Antibody mutations at a surface of protein P78833

A lysine at the start of a helix marks this site on the target, UniProt protein P78833. Two loops of the starting antibody's heavy chain (HC) hydrogen-bond to it, while the light chain (LC) lies against the target's N-terminal segment. All structures and binding effects described here are inferred by computation, not observed.

Target sequence: MSFPASTHVYIAKIIGKKGEGDKILDLLSKVNEHVLKSEPFTKTYYFARDAKNPDYIFGLELYDSKEVLENSHKTSNPFLAFANYLTSTHAPLAEPLQLLNFKVVDGHLDKDNLGPDAKDYVLYTEYTGDSATLKQQLTVNPKADTSLIIHSLDDPSLYAVVTRYSKSGIEPGPAEISGATSVSQQVIYSGVGFLNRP

Starting antibody Fv: VH: QVQLQQWGAGLLKPSETLSLTCAVYGGSFSSYYWSWIRQPPGKGLEWIGEIYYSGSTDYNPSLQSRVTISVETSKNQFSLKLSSVTAADTAVYYCARERYDYGYLDYWGRGTLVTVSS VL: DIEMTQSPDSLAVSLGERATINCRSSQSVLYSSNNKNYLAWYQQNPGQPPKLLIYWASTRESGVPDRFSGSGSGTDFTLTISSLQAEDVAVYYCQQYYSYPYTFGQGTKVEIK

Here is the predicted structure of the unmutated complex.
């Protein structure tokens, strides 16, 4: 599969205070309804919980261009309601919002089968190391329902991989990459939204 | 209206390093990718590479081993270095703006002729 | 790399007549997900930098006269000048921006017959 060079990926790391995960996901589900109906150039809009911390929300967003993100998505009423909640005097976040910008290196998306009760795991793996070496060594997994390799626009040494398997007993774990100086993996499930626009 | 002004040395000897700078006026620097393109005399256009304001680059593989594009965001400037030049690197060099990140080029500098002596 | 091939290499057209320039890509530049062709056209007058004429295969840039039009999809594209004017004497380039490296056609020189 190929994506245009303009494709823009946003990784959101939303770390809520204890008990905030439900409200954050509820607001994001309303944003997702608007995205599906009104934002056809948004190809992925998926938010889910960290497996170890249900108030830590991981977000994966894929746009045809940063222009779509800036001029369409960020101006919508449901997004503004969500953003206003995050910055309200209620102060629902334990840490400042992290928004990470990436380009797609390679990969594919599949049909969205992810709801609040979905049993599929999503693996988000960060690799830090020599950019050319990581680009050469990271490969798409053709057995995965979603397999994306993405490269940070903010940190040239950072690559990430997003992988989803349908429930098949495949155990999560980072791929062995000899060129990586650092590897971290986050296991995510129980999300709202879609990984591939239905 | 966006304007790009470019400067740098126009005469080089073989093995020297080409160095050009482009300054951006009249528009935002941070929303766009910034490109270098070259054109040998009487020939077509070759895309050299691009840079995002954060420093992320993509280079034409044909030049990748010799090219560095860098940004000075506080000055709204970006630059091109091409090492180990030969007569084949003689060209007019253009800086240009990509419209957002789409890859087509809506504003161009006037060009700088760089001649590498044989 | 996506190779861009233009035809003809040069073209002589009488004032007021139609000029037609073809561009073919070695791979499709159509993104089926958004139905856009990642294809631009540029005009380069003598001694000048290139100037953007058309993007998305058929969308005219602001300030470009109506006599310029782009058409085509996938791998085959056309730039048409419906009534050639003296100021249209230039070299014309197509460019794909679907994938890295971005590539240009070799150019088509348009002259007055």
């Amino acid at each position: 599969m190929s994506f245009p060079a303009s494709t823009h990926v946003y990784i959101a790391k939303i770390i809520g205070k204890k008990g905030e995960g439900d409200k954050i996901l509820d607001l994001l589900s309303k944003v997702n309804e608007h995205v599906l109906k009104s934002e056809p150039f948004t190809k992925t809009y998926y938010f889910a919980r960290d497996a170890k911390n249900p108030d830590y929300i991981f977000g994966l967003e894929l746009y045809d261009s940063k222009e779509v993100l800036e001029n369409s998505h960020k101006t919508s009423n449901p997004f503004l309601a969500f953003a206003n909640y995050l910055t309200s005097t209620h102060a629902p976040l334990a840490e400042p919002l992290q928004l990470l910008n990436f380009k797609v290196v390679d990969g594919h998306l599949d049909k969205d089968n992810l709801g609040p009760d979905a049993k599929d795991y999503v693996l988000y793996t960060e690799y830090t190391g020599d950019s050319a070496t990581l680009k050469q060594q990271l490969t798409v997994n053709p057995k995965a329902d979603t397999s994306l390799i993405i490269h940070s626009l903010d940190d040239p040494s950072l690559y990430a991989v997003v992988t989803r398997y349908s429930k098949s007993g495949i155990e999560p774990g980072p791929a062995e990459i000899s060129g990586a100086t650092s590897v971290s993996q986050q296991v995510i499930y129980s999300g709202v939204g879609f990984l591939n626009r239905p | 209206q966006v304007q790009l002004q470019q400067w740098g040395a126009g005469l080089l000897k073989p093995s020297e390093t080409l160095s050009l700078t482009c300054a951006v006026y009249g528009g935002s620097f941070s929303s766009y990718y910034w490109s270098w393109i070259r054109q040998p005399p009487g020939k077509g256009l070759e895309w050299i590479g691009e840079i995002y304001y954060s420093g992320s680059t993509d280079y034409n593989p044909s030049l990748q081993s010799r090219v560095t594009i860098s940004v000075e965001t506080s000055k709204n400037q970006f630059s091109l270095k091409l090492s180990s030049v030969t007569a084949a690197d003689t060209a007019v060099y253009y800086c240009a703006r990509e419209r957002y990140d789409y890859g087509y080029l809506d504003y161009w500098g006037r060009g700088t002729l760089v001649t590498v002596s044989s | 790399d996506i190779e861009m091939t233009q035809s003809p290499d040069s073209l002589a057209v009488s004032l007021g007549e139609r000029a037609t320039i073809n561009c073919r890509s070695s791979q499709s530049v159509l993104y089926s997900s958004n139905n856009k062709n990642y294809l631009a056209w540029y005009q380069q007058n003598p001694g000048q930098p290139p100037k953007l004429l058309i993007y998305w295969a058929s969308t005219r840039e602001s300030g470009v006269p109506d006599r310029f039009s782009g058409s085509g999809s996938g791998t085959d594209f056309t730039l048409t000048i419906s009534s050639l004017q003296a100021e249209d004497v230039a070299v014309y380039y197509c460019q794909q921006y679907y994938s890295y490296p971005y590539t240009f056609g070799q150019g088509t020189k348009v002259e007055i017959k």

Numbering is sequential along each chain. Antibody residues carry HC or LC, and all others belong to the target. Each mutant is built from and compared with the current lead, initially the starting antibody.

1. LC Y100 rests on A5 and hydrogen-bonds to K103, while HC D58 and HC Q64 make no lasting contact. What do LC Y100W, HC D58N and HC Q64K do together? Result: The mutant is a far poorer predicted binder and is dropped. It cannot be placed reliably on the target, so no contacts explain the loss.

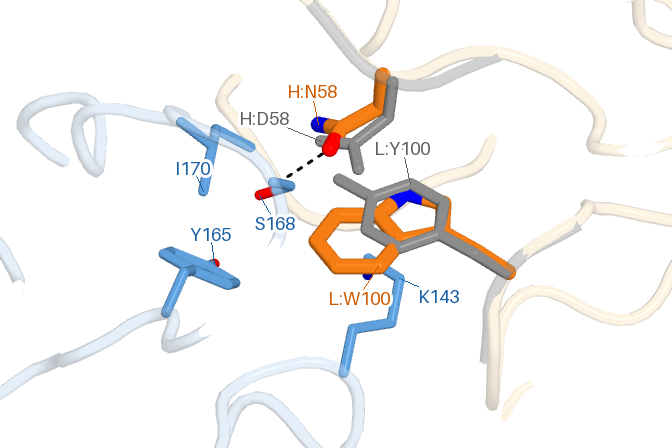
LC Y100W and HC D58N near K143, Y165, S168 and I170, with the old binder overlaid on the new pose, old side chains gray, new ones orange and target residues blue. In every panel, a dashed line is a polar contact in that particular model; the text follows the consensus of the predictions, so the two can differ.

2. What follows from HC E50Y, HC D58N and HC Q64K, all at positions without stable target contacts? Result: The modelled interaction gets much weaker, and the lead stays. Again no dependable pose emerges, leaving the cause open.

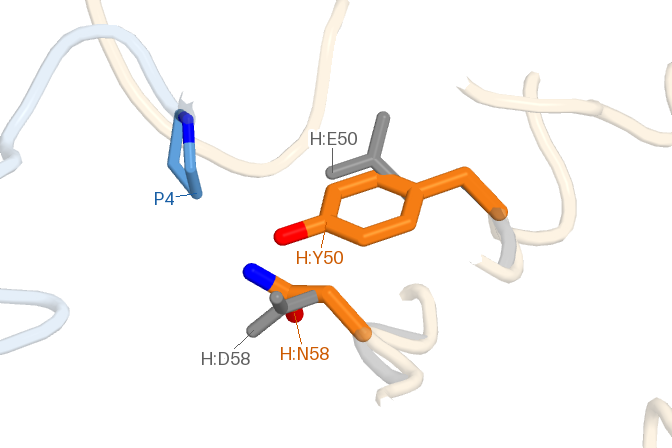
HC E50Y and HC D58N with P4, the old binder overlaid on the new pose.

3. HC D101, in CDR-H3, hydrogen-bonds to S65 and the K66 backbone. How does HC D101E fare alongside HC D58N and HC Q64K? Result: Predicted binding is about unchanged, and nothing is kept. The longer acid retains the backbone bond but trades S65 for S6 and H8, perhaps an even exchange. HC K64 approaches K135, and LC Y100 loses its bond to K103.

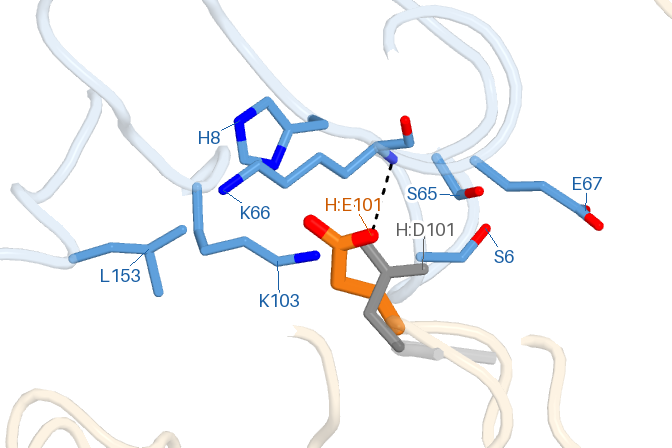
HC D101E among S6, H8, S65, K66 and neighboring target residues.

4. What does HC Q64K do alone, replacing a framework glutamine that has no steady partner? Result: It is computed to be unfavorable and is discarded. The lysine sits near K135, suggesting repulsion between positive charges, and HC Y52 loses contact with L153.

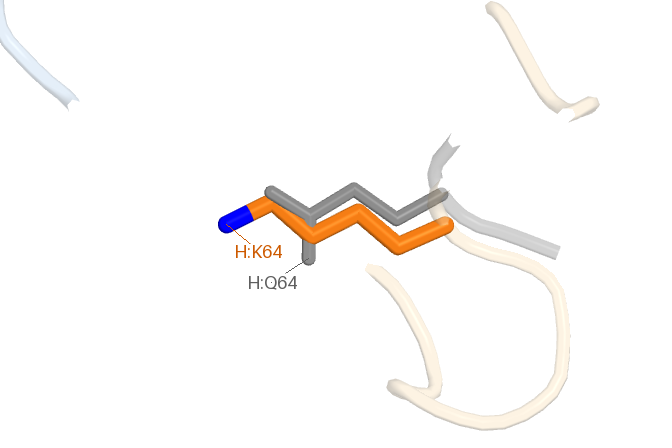
HC Q64K, with no target residue close enough to draw.

5. HC S56, in CDR-H2, touches L153, while HC Q64 is unengaged. What happens with HC S56Y and HC Q64E? Result: This better predicted binder becomes the current lead. The tyrosine spreads across K103, H151 and L153, and the glutamate forms a salt bridge with K135, although LC Y100 loses its K103 bond. Broader packing and complementary charge may both help, but their shares are unknown.

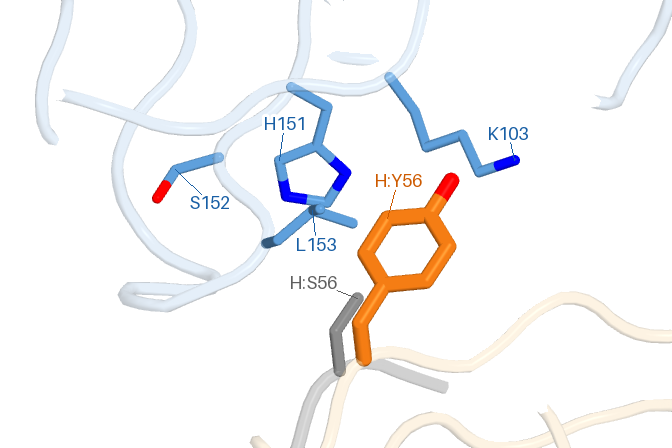
HC S56Y beside K103, H151, S152 and L153.

6. HC E64 pairs with K135, whereas HC S31 and HC D58 lack steady partners. What do HC S31R, HC D58N and HC E64K bring? Result: The set is computed to be strongly unfavorable and is dropped. The antibody sits differently, with HC N58 on I170, HC K64 grazing E171 and HC R31 unengaged. Losing the salt bridge and adding positive charge near a lysine-rich surface may displace it.

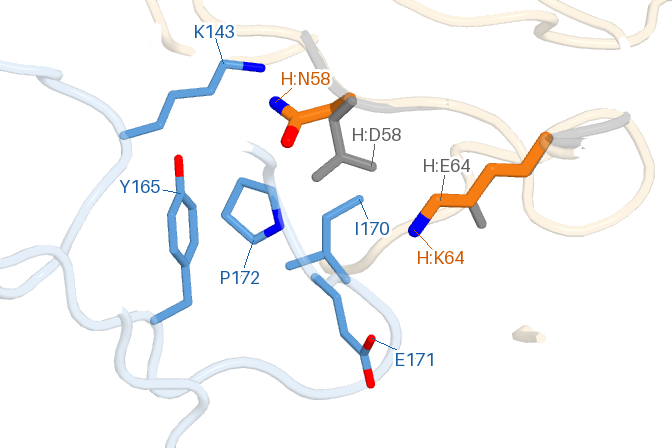
HC D58N and HC E64K near I170, E171 and P172, the old binder overlaid on the new pose.

7. HC Y52 lies against K66 and L153, and LC K36 against F41. How do HC Y52W and LC K36Y compare? Result: The modelled interaction gets weaker, so neither is kept. LC Y36 still meets F41, but HC W52 keeps only K66. Despite gains elsewhere, HC D101 loses S6 and its bond to S65, and HC Y33 leaves K103. The bulkier ring may fit poorly, though it is not tested alone.

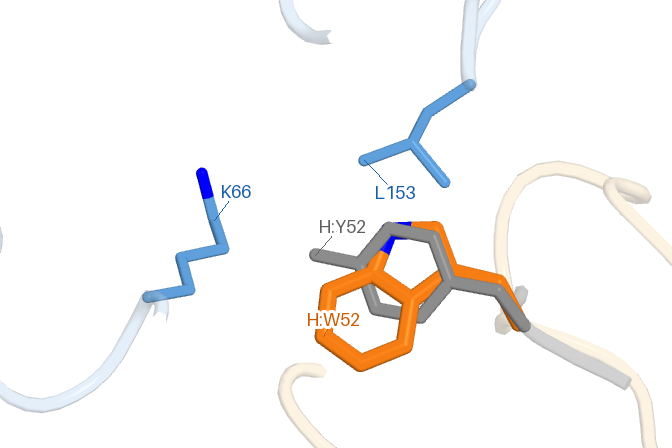
HC Y52W with K66 and L153.

8. HC Y102 touches S6 and hydrogen-bonds to S65 and E67. What if HC Y102W accompanies HC D58N, at an unengaged position, and HC E64K, at the K135 salt bridge? Result: The mutant is a slightly better predicted binder, and all three mutations enter the current lead. The tryptophan covers D64, S65 and V68 while bonding to E67, HC Y56 gains S152, and the salt bridge disappears. An indole offers a broad face plus a hydrogen-bond donor, plausibly offsetting that loss.

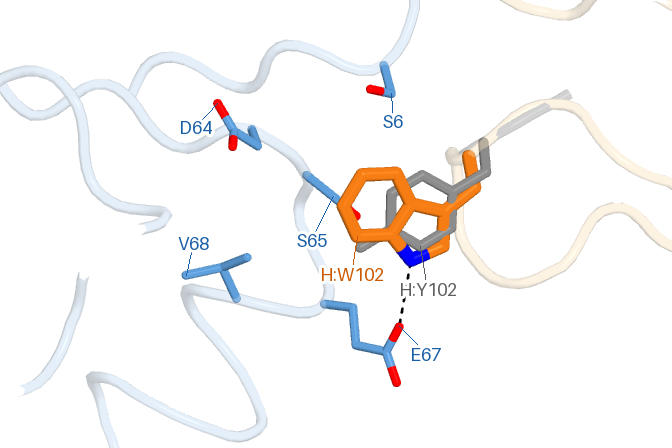
HC Y102W beside S6, D64, S65, E67 and V68.

9. HC Y52 bonds to K66 and touches L153, HC Y53 has no stable contact, and HC W102 covers the start of the helix. What comes of HC Y52W, HC Y53H and HC W102Y? Result: The combination is computed to be unfavorable and is set aside. HC W52 loses L153 and the K66 hydrogen bond, HC Y102 gives up D64 and V68, and HC H53 stays unengaged. Either loss of contact could be responsible.

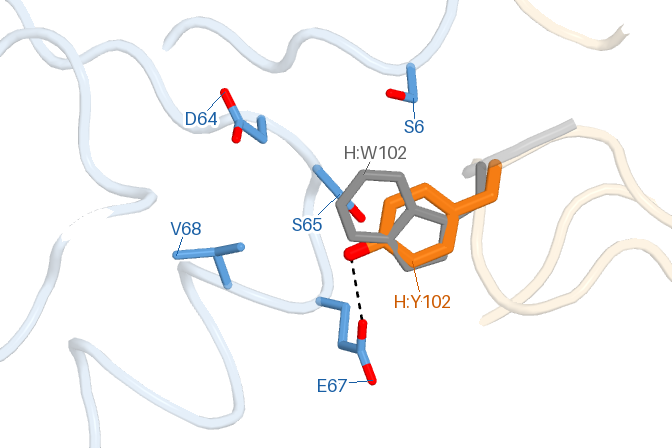
HC W102Y beside S6, D64, S65, E67 and V68.

10. HC Y33 touches K103, HC Y53 is unengaged, LC S99 grazes A5, and LC Y102 rests on A5. What about HC Y33F, HC Y53H, LC S99T and LC Y102W? Result: The modelled interaction holds roughly level, and the lead stays. HC F33 meets L153 instead of K103, while the others behave like their predecessors, as might be expected of conservative substitutions.

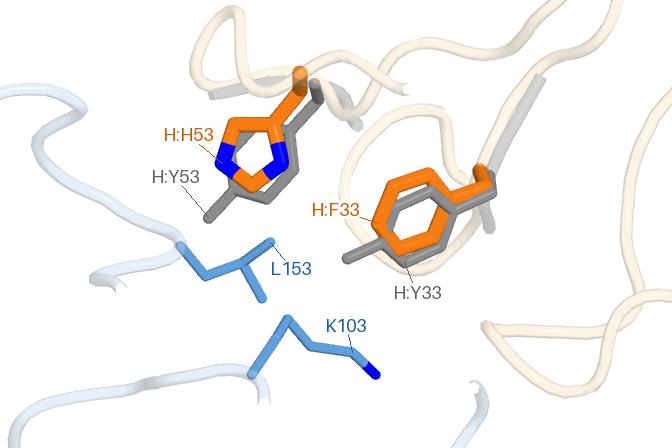
HC Y33F and HC Y53H with K103 and L153.

11. HC Y53 sits in CDR-H2 without a lasting partner. What does HC Y53H do by itself? Result: It is computed to be about neutral and is not adopted. Histidine finds no partner either, which probably explains the indifference.

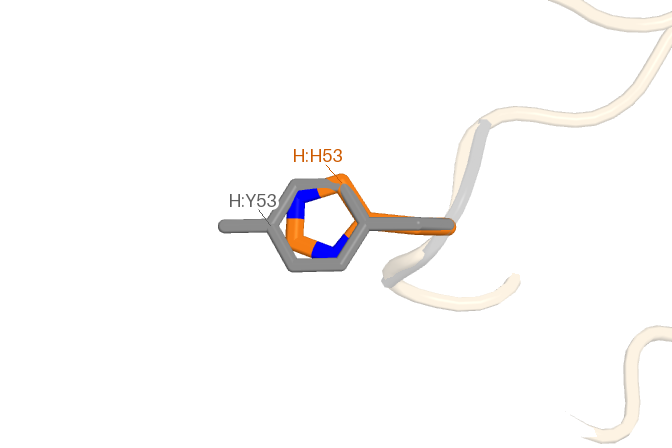
HC Y53H, with no target residue close enough to draw.

12. HC W102 contacts D64, S65, E67 and V68, and LC Y102 lies on A5. How do HC W102Y and LC Y102R fare? Result: A far poorer predicted binder emerges and is discarded. HC Y102 again lacks D64 and V68, and LC R102 only brushes A5. A flexible, charged arginine probably suits alanine's methyl group less than a ring does, but the two effects are not separated.

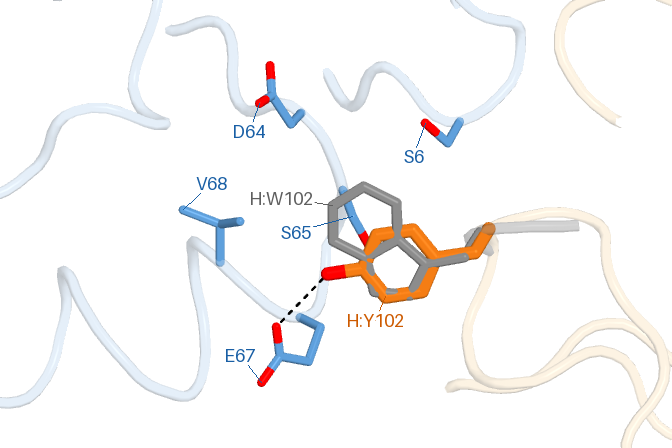
HC W102Y with S6, D64, S65, E67 and V68.

13. HC S31, in CDR-H1, makes no steady contact. What is the effect of HC S31D? Result: Predicted binding scarcely moves, and the lead is retained. The aspartate forms a salt bridge with K66, and other HC contacts appear, but it also lies near E70. Repulsion between these acids may cancel the gain.

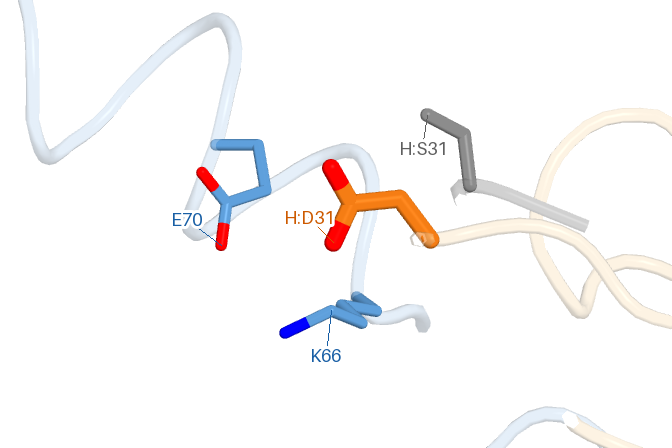
HC S31D with K66 and E70.

14. HC S31 is unengaged, HC Y33 touches K103, and LC S99 and LC Y102 adjoin A5. What happens when HC S31D, HC Y33F, LC S99T and LC Y102W combine? Result: The modelled interaction gets slightly stronger, making this the current lead. HC D31 pairs with K66, now without crowding E70, and HC W102 gains packing against E67. HC F33 grazes L153, while the A5 contacts persist. Since these mutations appear in the neutral mutants 10 and 13, the gain may depend on their combination.

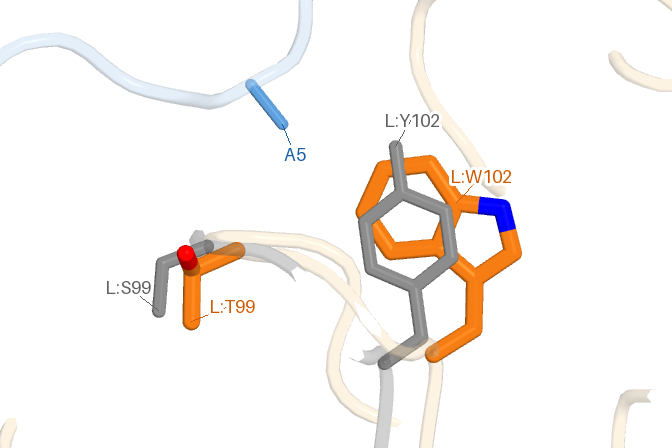
LC Y102W and LC S99T beside A5.

15. HC S54 hydrogen-bonds to the L153 backbone. How does HC S54N compare? Result: It is computed to be unfavorable and is not kept. The backbone bond survives, but HC Y52 stops packing against K66 and L153, and HC Y56 leaves K103. The larger side chain may unsettle these rings, outweighing new hydrogen bonds from HC Y52 to K66 and from HC W102 to S65.

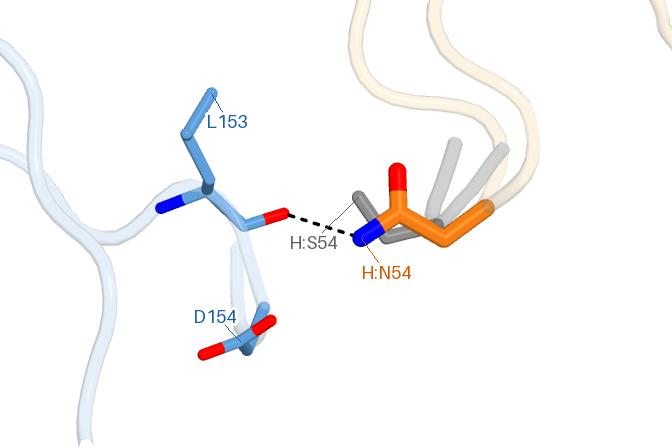
HC S54N with L153 and D154.

Mutant 14 is the best overall, a far better predicted binder than the start, with a confidently modelled interface. It carries HC S31D, HC Y33F, HC S56Y, HC D58N, HC Q64K, HC Y102W, LC S99T and LC Y102W.

Final antibody Fv: VH: QVQLQQWGAGLLKPSETLSLTCAVYGGSFSDYFWSWIRQPPGKGLEWIGEIYYSGYTNYNPSLKSRVTISVETSKNQFSLKLSSVTAADTAVYYCARERYDWGYLDYWGRGTLVTVSS VL: DIEMTQSPDSLAVSLGERATINCRSSQSVLYSSNNKNYLAWYQQNPGQPPKLLIYWASTRESGVPDRFSGSGSGTDFTLTISSLQAEDVAVYYCQQYYTYPWTFGQGTKVEIK

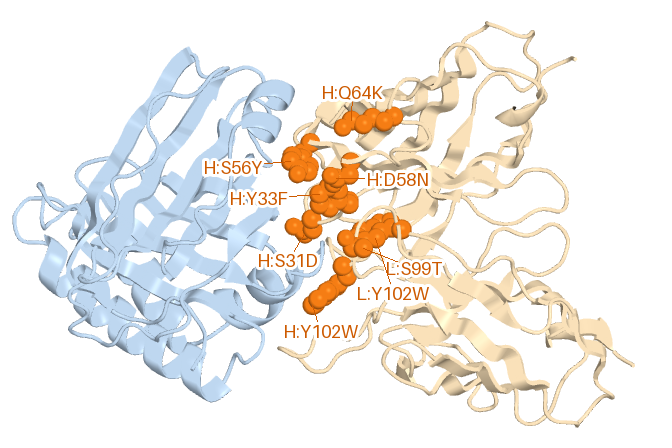
The whole final complex, with the target pale blue, the binder pale orange and side chains that differ from the start as orange spheres.

The predictions favor acids and aromatic rings around the target's helix. HC D31 pairs with K66, HC D101 holds S65, the K66 backbone and K103, and a broad ring at HC W102 reaches from D64 to V68. HC R99 and HC Y100 meet the acidic side around E67. Near L153, they favor tyrosines at HC 52 and HC 56 with a small serine at HC 54. Aromatic LC Y31, LC Y38, LC Y98, LC Y100 and LC W102 cover P4 and A5, while polar LC S33 and LC N34 bond to K43 and D64.

They disfavor asparagine at HC 54 and an HC 64 lysine when it lies near K135. Tryptophan at HC 52 or LC 100, tyrosine at HC 50 and arginine at HC 31 or LC 102 also look worth avoiding, although each is tested only alongside other mutations.